An arginine juts from a helix of the target, a kinesin light chain from Craspedostauros australis, and meets two aspartates on the starting design, a 94-residue minibinder. Nearby lie leucines, an isoleucine and more charged side chains. All structures and binding outcomes here are computed, with no affinity measurements behind them.

Target: MGHDHPRVIATLDNLGYSYSKGKNYQQALSCYREMLTAQISNNNNTFTQECCVTLQKQNYMHIKLRDIDGAIDHTKRALAMLYATANQEQQQQHGSSAFSSASSTTTASTTSSNSNSNPVLETTEQILSDLLLKRIKKQRSKKGCGKGCF

Starting binder: SSPRERVLAASSLEEKKEVLKKILLEVEENVSEKNKEKVAEQVKLMIEAIDKDDLDKADDAAVNLSKILKKEKSKEMFSAFRAMVKILDEIEKQ

A model of the two together, with the target as the first chain:
């Protein structure tokens, strides 16, 4: 996991920023996509707060490339990871009560802190809602000729 | 009983519409006094639009609500608004 992952991630962040500043949005997107993959892999396929920051940079590139649906799809996949982690924590809670012989029931009653206060999940849901609203705004601006039905 | 959990639990179109209306009324009730009148107007418009299946007007209200609510700092308000947008998107896909 060592020291090379933080330097690779920082290098990709710098390259992505430089490409974005030069309006090379496809190349910037490629950098941020690789960066996000490395961050997830570095954390045992766990979507963390730093992943949210990288996802936002990736999504900004998608918006500049006029691919809001791509940004929405990636954000939905991140949420699926986060929901699966929440379910796994609930199953672990049930399993631990069967495992322990002493005061494990008391421990199980305090598990709400992990599932009820997940700032990464909340941030990722916010990212999705902002993208959905942006798509709604885009659809409204195209409503003249392109809708054509109903 | 969080807004997110209610959205995930709603399966039929009519359940989703009812969850959306409840979320909107909770937003109106809990928004800061500064924004309460403007939010109440958009909530009314959105509920009317949902009742008439006028998704274009529902979208307009959602966009206007987003502009008003961006400055709210309440965690519950953000959660409720996110749930509102998600369930509106699900209604529109049907």
């Amino acid at each position: 996991m060592g020291h090379d992952h933080p330097r690779v991630i920082a290098t990709l962040d710098n390259l992505g920023y430089s490409y974005s500043k030069g309006k090379n949005y496809q190349q910037a997107l490629s950098c941020y996509r690789e960066m996000l993959t490395a961050q997830i892999s570095n954390n045992n396929n766990t979507f963390t707060q730093e992943c949210c920051v990288t996802l936002q940079k990736q999504n900004y590139m998608h918006i500049k490339l006029r691919d809001i649906d791509g940004a929405i799809d990636h954000t939905k996949r991140a949420l699926a990871m986060l929901y699966a982690t929440a379910n796994q924590e609930q199953q672990q809670q049930h399993g631990s009560s069967a495992f322990s012989s002493a005061s494990s029931t008391t421990t199980a009653s305090t598990t709400s802190s992990n599932s009820n206060s997940n700032p990464v999940l909340e941030t990722t849901e916010q990212i999705l809602s902002d993208l959905l609203l942006k798509r709604i705004k885009k659809q409204r601006s195209k409503k003249g000729c392109g809708k054509g039905c109903f | 009983s969080s807004p997110r959990e209610r959205v995930l639990a709603a399966s039929s179109l009519e359940e989703k519409k009812e969850v959306l209306k409840k979320i909107l009324l909770e937003v109106e009730e809990n928004v800061s006094e500064k924004n309460k009148e403007k939010v109440a107007e958009q909530v009314k418009l959105m509920i009317e639009a949902i009742d008439k299946d006028d998704l274009d007007k529902a979208d307009d209200a959602a966009v206007n609500l987003s502009k008003i609510l961006k400055k709210e700092k309440s965690k519950e308000m953000f959660s409720a608004f996110r749930a509102m947008v998600k369930i509106l998107d699900e209604i529109e896909k049907q």

Each mutant is made from, and compared with, the parent: the best design so far. Mutations always refer to the binder.

## Mutant 1: a loop lysine

Problem: Consider K73I, at a loop lysine with no lasting target contact. Does it raise, lower or preserve predicted binding?

Solution: It lowers it, and no reliable pose emerges. Contacts do not explain this; perhaps the loop accommodates a branched, hydrophobic residue poorly.

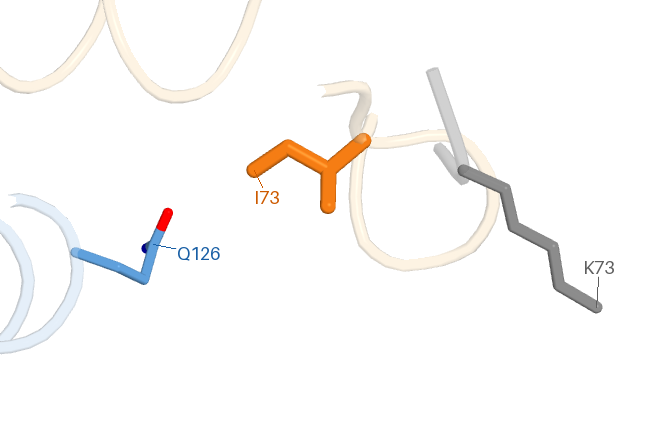
K73I overlaid on the parent's pose near target Gln126, with the old side chain gray, the new one orange and target residues blue. The close-ups each come from a single predicted structure, whose polar contacts are dashed; some don't hold up in repeat predictions, and the text doesn't count them.

## Mutant 2: helices 1 and 5

Problem: Binder Arg4, in helix 1, forms a salt bridge with target Glu125, while binder Phe78, in helix 5, grazes target Gln126. If R4K/F78L went in, would the modelled complex be more or less stable?

Solution: Much more stable, making this the parent. Lys4 holds no steady contact and Leu78 still grazes Gln126, but binder Phe81 gains packing against target Gln126 and Ser129. The smaller leucine may let helix 5 settle, though neither mutation is tested alone.

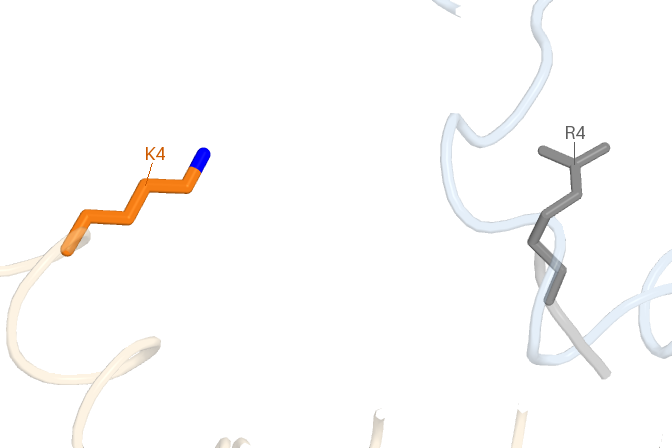
R4K, with the old binder overlaid on the new pose and no target residue close enough to draw.

## Mutant 3: serine to methionine

Problem: Binder Ser66, in helix 4, rests against target Leu133. Is predicted binding better after S66M, or not?

Solution: No, it is worse. Met66 still meets Leu133, but binder Phe81 loses target Gln126 and Ser129. The longer side chain may crowd this corner.

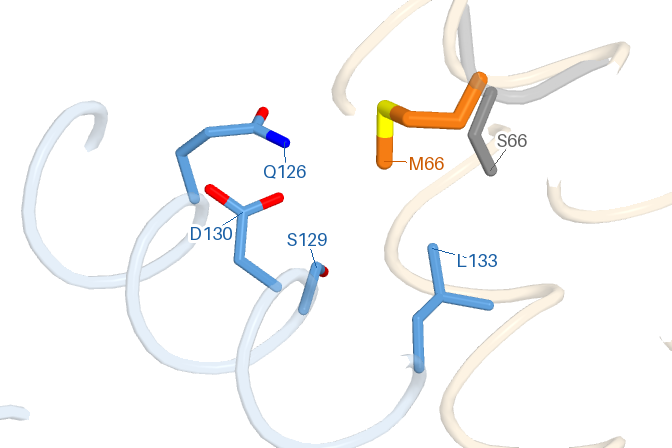
S66M, with the old binder overlaid on the new pose, beside target Gln126, Ser129, Asp130 and Leu133.

## Mutant 4: acid, ring and alanine

Problem: Consider D56E/F81L/A83R. Binder Asp56, in helix 4, pairs with target Lys143. In helix 5, Phe81 packs against target Gln126, Ser129 and Leu133, and Ala83 has no steady partner. Is predicted binding raised, lowered or preserved?

Solution: It is roughly preserved, and the parent stays. Glu56 trades the salt bridge for packing against target Arg140, Leu81 only brushes Ser129, and Arg83 finds no partner. The lost contacts may be dispensable, or the mutations may offset one another.

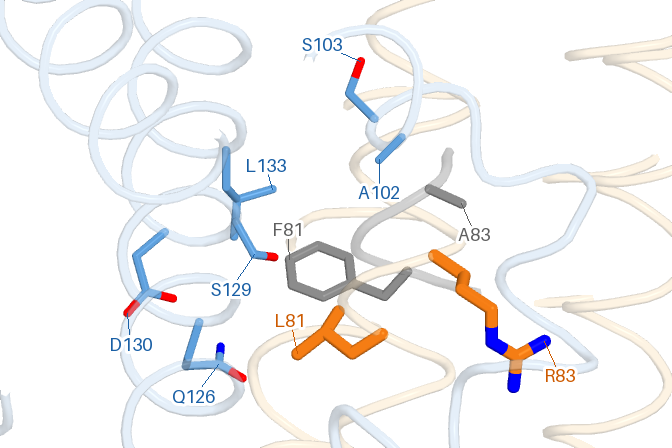
F81L and A83R with target Gln126, Ser129, Asp130 and Leu133.

## Mutant 5: two aspartates and a ring

Problem: Binder Asp60, in helix 4, forms a salt bridge with target Arg140. Binder Asp89, in helix 5, forms one with target Arg135 and touches Leu132, while binder Phe81 meets target Gln126, Ser129 and Leu133. Would D60F/F81W/D89V make the modelled complex more or less stable?

Solution: Far less stable, without a dependable pose. Removing two acids that face arginines is a plausible cause, but the bulky tryptophan could contribute.

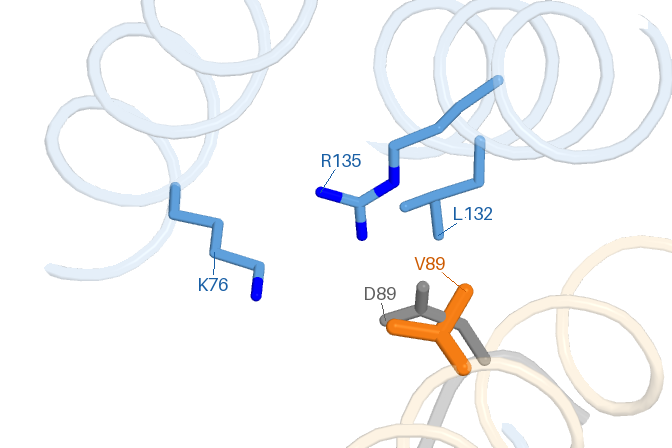
D89V overlaid on the parent's pose, with target Lys76, Leu132 and Arg135.

## Mutant 6: the end of helix 5

Problem: Binder Glu92 lightly touches target Ile136 and Gln139. Is binding expected to be better after E92H?

Solution: Not better; essentially unchanged, so the parent stays. His92 just brushes Gln139, suggesting that this peripheral position contributes little.

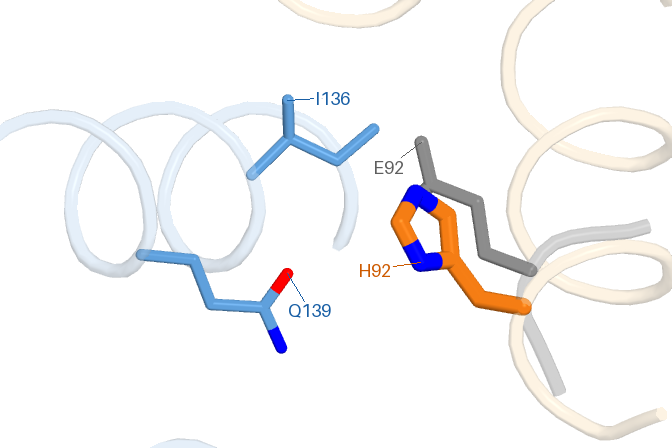
E92H with target Ile136 and Gln139.

## Mutant 7: one longer, one shorter

Problem: Consider D60E/L88A. Binder Asp60 pairs with target Arg140, and binder Leu88, in helix 5, lies against target Ile136. Does predicted binding rise, fall or hold?

Solution: It falls sharply, and the pose becomes uncertain. Glutamate keeps the charge but may misplace it, while alanine gives up hydrophobic bulk. Either could be responsible.

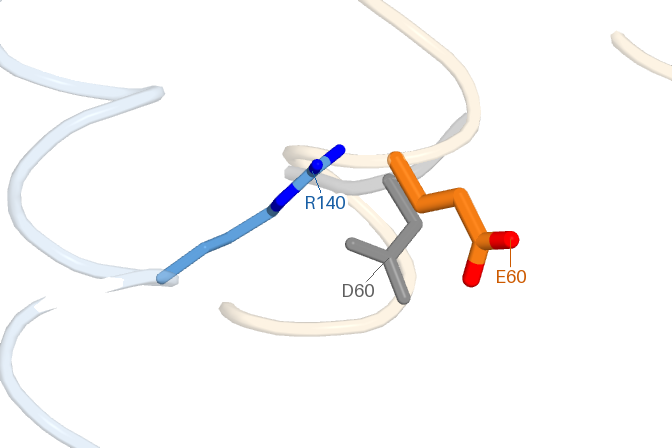
D60E overlaid on the parent's pose, with target Arg140.

## Mutant 8: a charged pair on helix 5

Problem: Binder Lys86 grazes target Leu132, which binder Asp89 also touches while pairing with target Arg135. With K86Y/D89Q, would the modelled complex be more or less stable?

Solution: Much less stable. Tyr86 has no steady contact, and Gln89 packs against target Leu132 and Ile136 without a salt bridge. The pose shifts, separating binder Asp56, Asp59 and Phe81 from target Lys143, Ile136 and Gln126, respectively. The lost acid may have been an anchor, though the tyrosine could also be responsible.

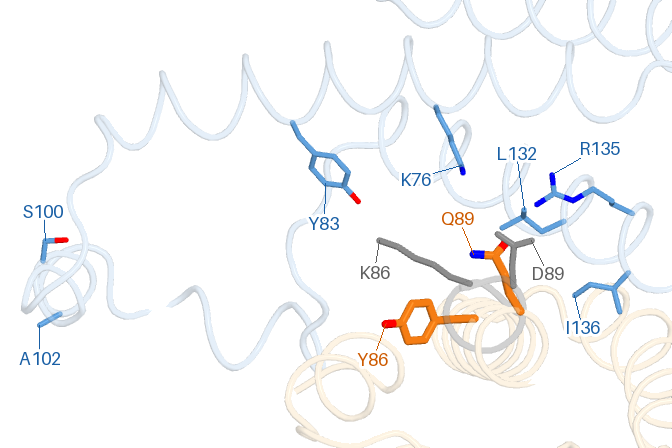
D89Q and K86Y with target Lys76, Tyr83, Leu132, Arg135 and Ile136.

## Mutant 9: a valine in helix 2

Problem: Binder Val19 makes no regular contact with the target. Is predicted binding better after V19L?

Solution: No, worse. Leu19 likewise has no partner, although binder Arg82 and Lys86 gain salt bridges with target Glu122 and Glu125, respectively. These contacts leave the decline unexplained; the binder's own packing may suffer.

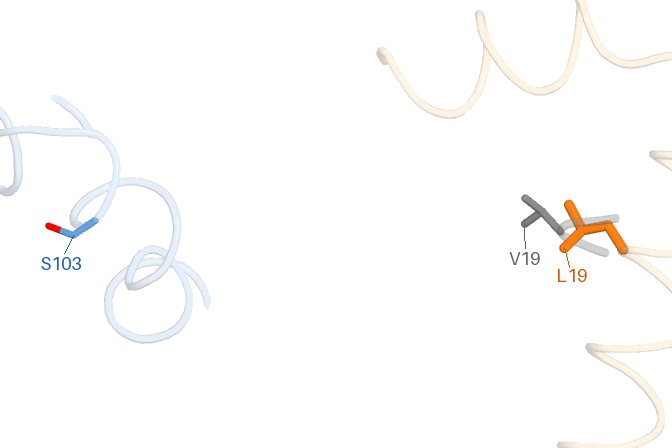
V19L with target Ser103.

## Mutant 10: arginine to lysine

Problem: Consider R82K, in helix 5. Binder Arg82 packs against target Glu125, Gln126 and Ser129, with a salt bridge to the first and a hydrogen bond to the second. Is predicted binding raised, lowered or preserved?

Solution: Greatly lowered, with no trustworthy pose. Charge alone seems insufficient. Arginine's broad guanidinium group can engage several partners at once, which lysine's single amine probably cannot match here.

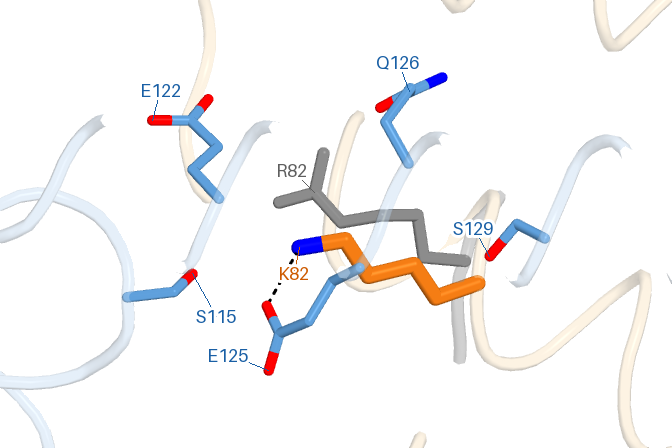
R82K with target Glu122, Glu125, Gln126 and Ser129.

## Mutant 11: leucine to methionine

Problem: Binder Leu78 makes only glancing contact with target Gln126. If L78M went in, would the modelled complex be more or less stable?

Solution: Less stable. Met78 keeps that light contact, but binder Phe81 loses target Gln126 and Ser129. Leucine's compact shape may support the neighboring packing better.

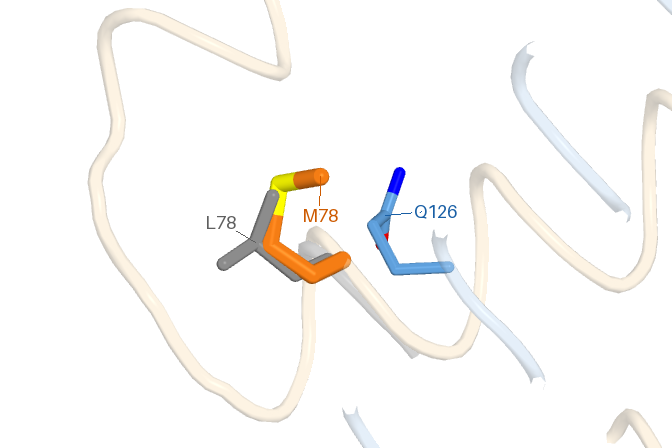
L78M with target Gln126.

## Mutant 12: neighbors on helix 4

Problem: Binder Asp60 pairs with target Arg140, and binder Val63 leans on target Lys137. Is predicted binding better after D60W/V63D?

Solution: No, it is far worse, and no pose is convincing. An acid one turn along apparently cannot stand in for Asp60, and it may itself sit poorly near target Ile136. The two effects cannot be separated.

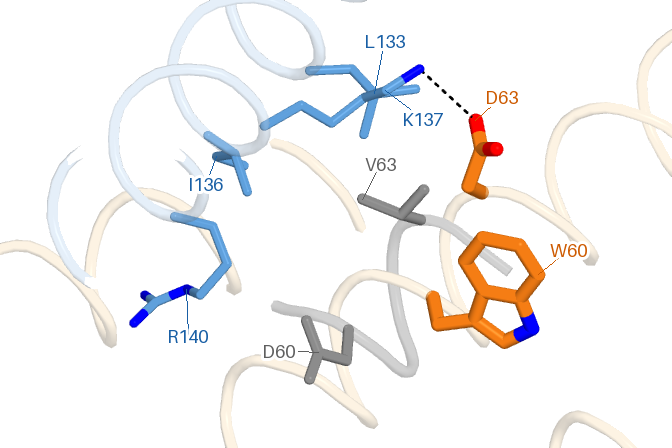
V63D and D60W with target Leu133, Ile136, Lys137 and Arg140.

## Mutant 13: phenylalanine to leucine

Problem: Consider F81L alone, replacing the ring that meets target Gln126, Ser129 and Leu133. Does it raise, lower or preserve predicted binding?

Solution: It roughly preserves it, and the parent stays. Leu81 merely skims Ser129, so the ring's contacts seem dispensable. Their loss in mutants 3 and 11 may therefore be a symptom rather than the cause.

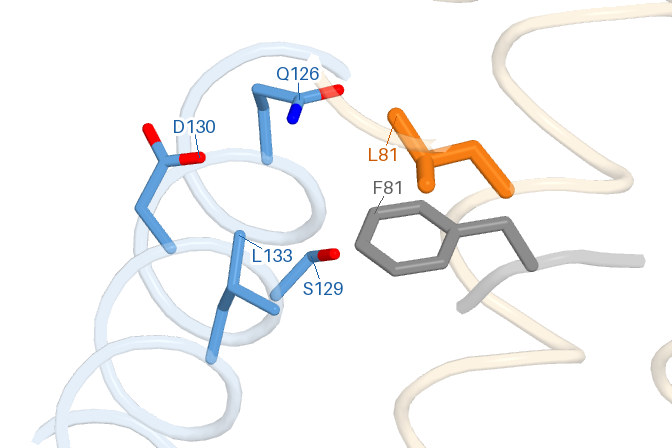
F81L with target Gln126, Ser129, Asp130 and Leu133.

## Mutant 14: valine to leucine

Problem: Binder Val63 packs against target Lys137. Would V63L make the modelled complex more or less stable?

Solution: More stable, and this becomes the parent. Leu63 reaches target Ile136 and Arg140 as well as Lys137, probably covering the isoleucine and the nonpolar stems of both basic residues. The gain comes although binder Lys70 loses its salt bridge with target Asp130, and binder Phe81 loses target Gln126 and Ser129.

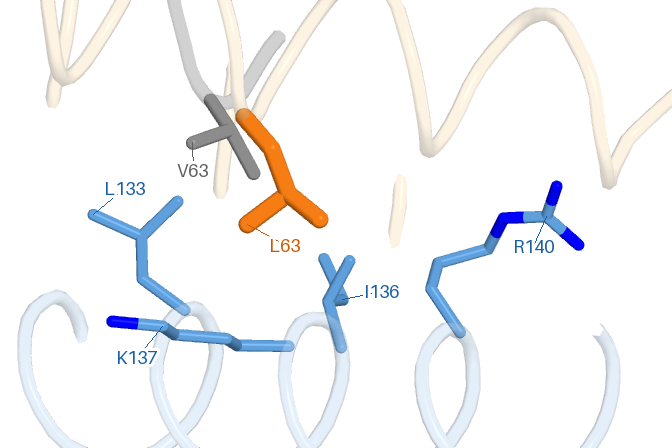
V63L with target Leu133, Ile136, Lys137 and Arg140.

## Mutant 15: lysine to methionine

Problem: In the current parent, binder Lys86 hydrogen-bonds to target Tyr83. Is predicted binding better after K86M, or not?

Solution: Better, yes, and the mutation is carried forward. Met86 lightly touches target Tyr83, Leu128 and Leu132, and binder Val85 gains packing against target Ser129. A flexible, uncharged chain likely suits this hydrophobic patch.

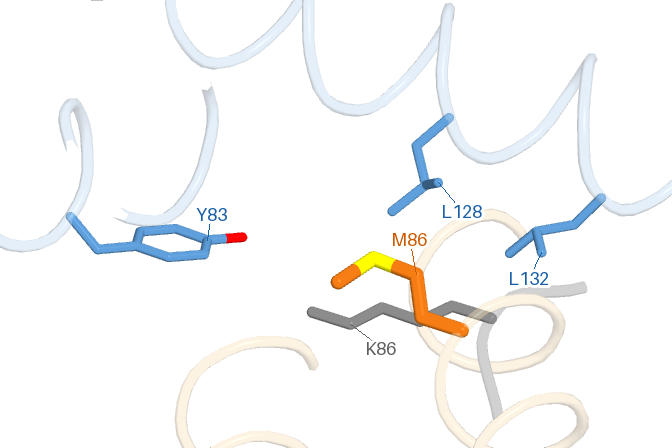
K86M with target Tyr83, Leu128 and Leu132.

## Mutant 16: serine to aspartate

Problem: Consider S66D, where the binder's serine touches target Leu133. Does predicted binding rise, fall or hold?

Solution: It holds about level, so the parent stays. Asp66 still meets Leu133, while binder Lys70 comes near the like-charged target Lys137. Taken with S66M, this suggests that a short side chain matters more here than charge.

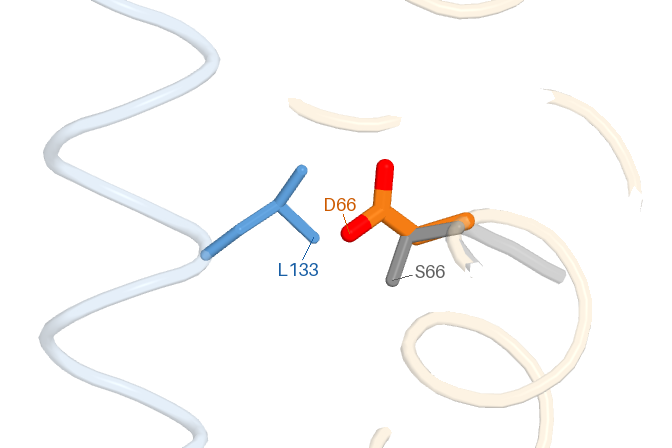
S66D with target Leu133.

## Mutant 17: along helix 5

Problem: Binder Val85 packs against target Ser129, Leu132 and Leu133, and binder Leu88 grazes target Ile136. Binder Asp89 now pairs with target Lys76 and Arg135 and touches Leu132. Would V85L/L88A/D89E leave the modelled complex more or less stable?

Solution: Less stable. Glu89 keeps both salt bridges, but Leu85 misses Leu132 and Ala88 loses contact. Poorer hydrophobic fit is a plausible reason, though no mutation is isolated.

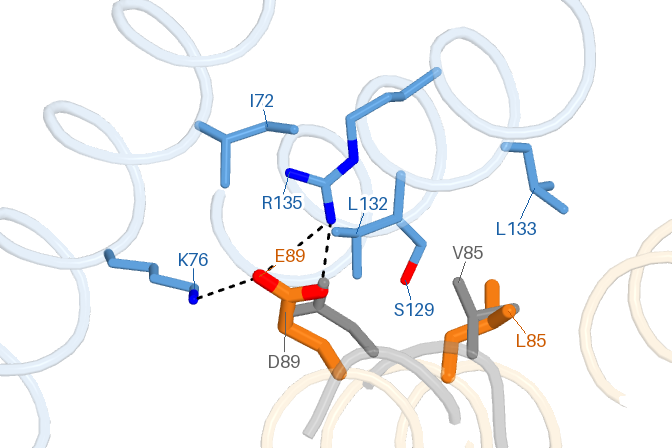
D89E and V85L with target Lys76, Ser129, Leu132, Leu133 and Arg135.

## Mutant 18: three conservative swaps

Problem: Binder Lys4 now pairs with target Glu125, binder Leu63 covers target Ile136, Lys137 and Arg140, and binder Ile87, in helix 5, has no steady partner. Is predicted binding better after K4R/L63I/I87L?

Solution: Yes, better, and all three are kept. Arg4 retains the salt bridge, packs against Glu125 and hydrogen-bonds to target Tyr83. Ile63 keeps the same partners, and Leu87 has none. Binder Lys70 and Arg82 gain salt bridges with target Asp130 and Glu122, respectively, and binder Phe81 regains target Ser129, while binder Val85 loses target Leu133. The richer polar network may explain the gain, but no single mutation can take credit.

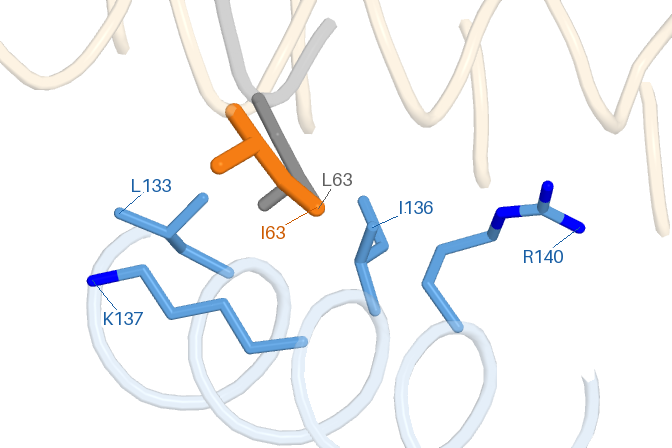
L63I with target Leu133, Ile136, Lys137 and Arg140.

## What the target wants

Mutant 18 is the best design overall, with a confidently modelled interface and far better predicted binding than the start. With Arg4 restored, its net mutations are V63I/F78L/K86M/I87L.

Final binder: SSPRERVLAASSLEEKKEVLKKILLEVEENVSEKNKEKVAEQVKLMIEAIDKDDLDKADDAAINLSKILKKEKSKEMLSAFRAMVMLLDEIEKQ

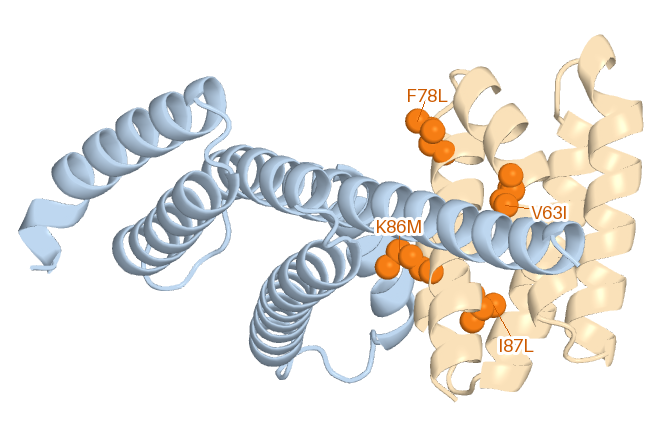
The final complex, with the target pale blue, the binder pale orange and side chains that differ from the start as orange spheres.

The predictions favor hydrophobic contact framed by complementary charges. Binder position 82 needs arginine, rather than lysine, facing target Glu122, Glu125 and Gln126, and Arg4 can join it at Glu125. Aspartates at binder positions 60 and 89 meet target Arg140 and the Lys76/Arg135 pair, respectively. Every mutant replacing either fares worse, although each carries other mutations too.

Between these charges, the models favor leucine or isoleucine at binder position 63, over target Ile136, and methionine at 86, beside target Leu128. Binder Leu78 and a short residue at 66 are worth keeping, as, less certainly, are Val85 and Leu88. Binder positions 81 and 92 tolerate leucine and histidine, respectively. The predictions argue against methionine at 66 or 78, and against assuming that positions without target contacts, such as 19 and 73, are free to change.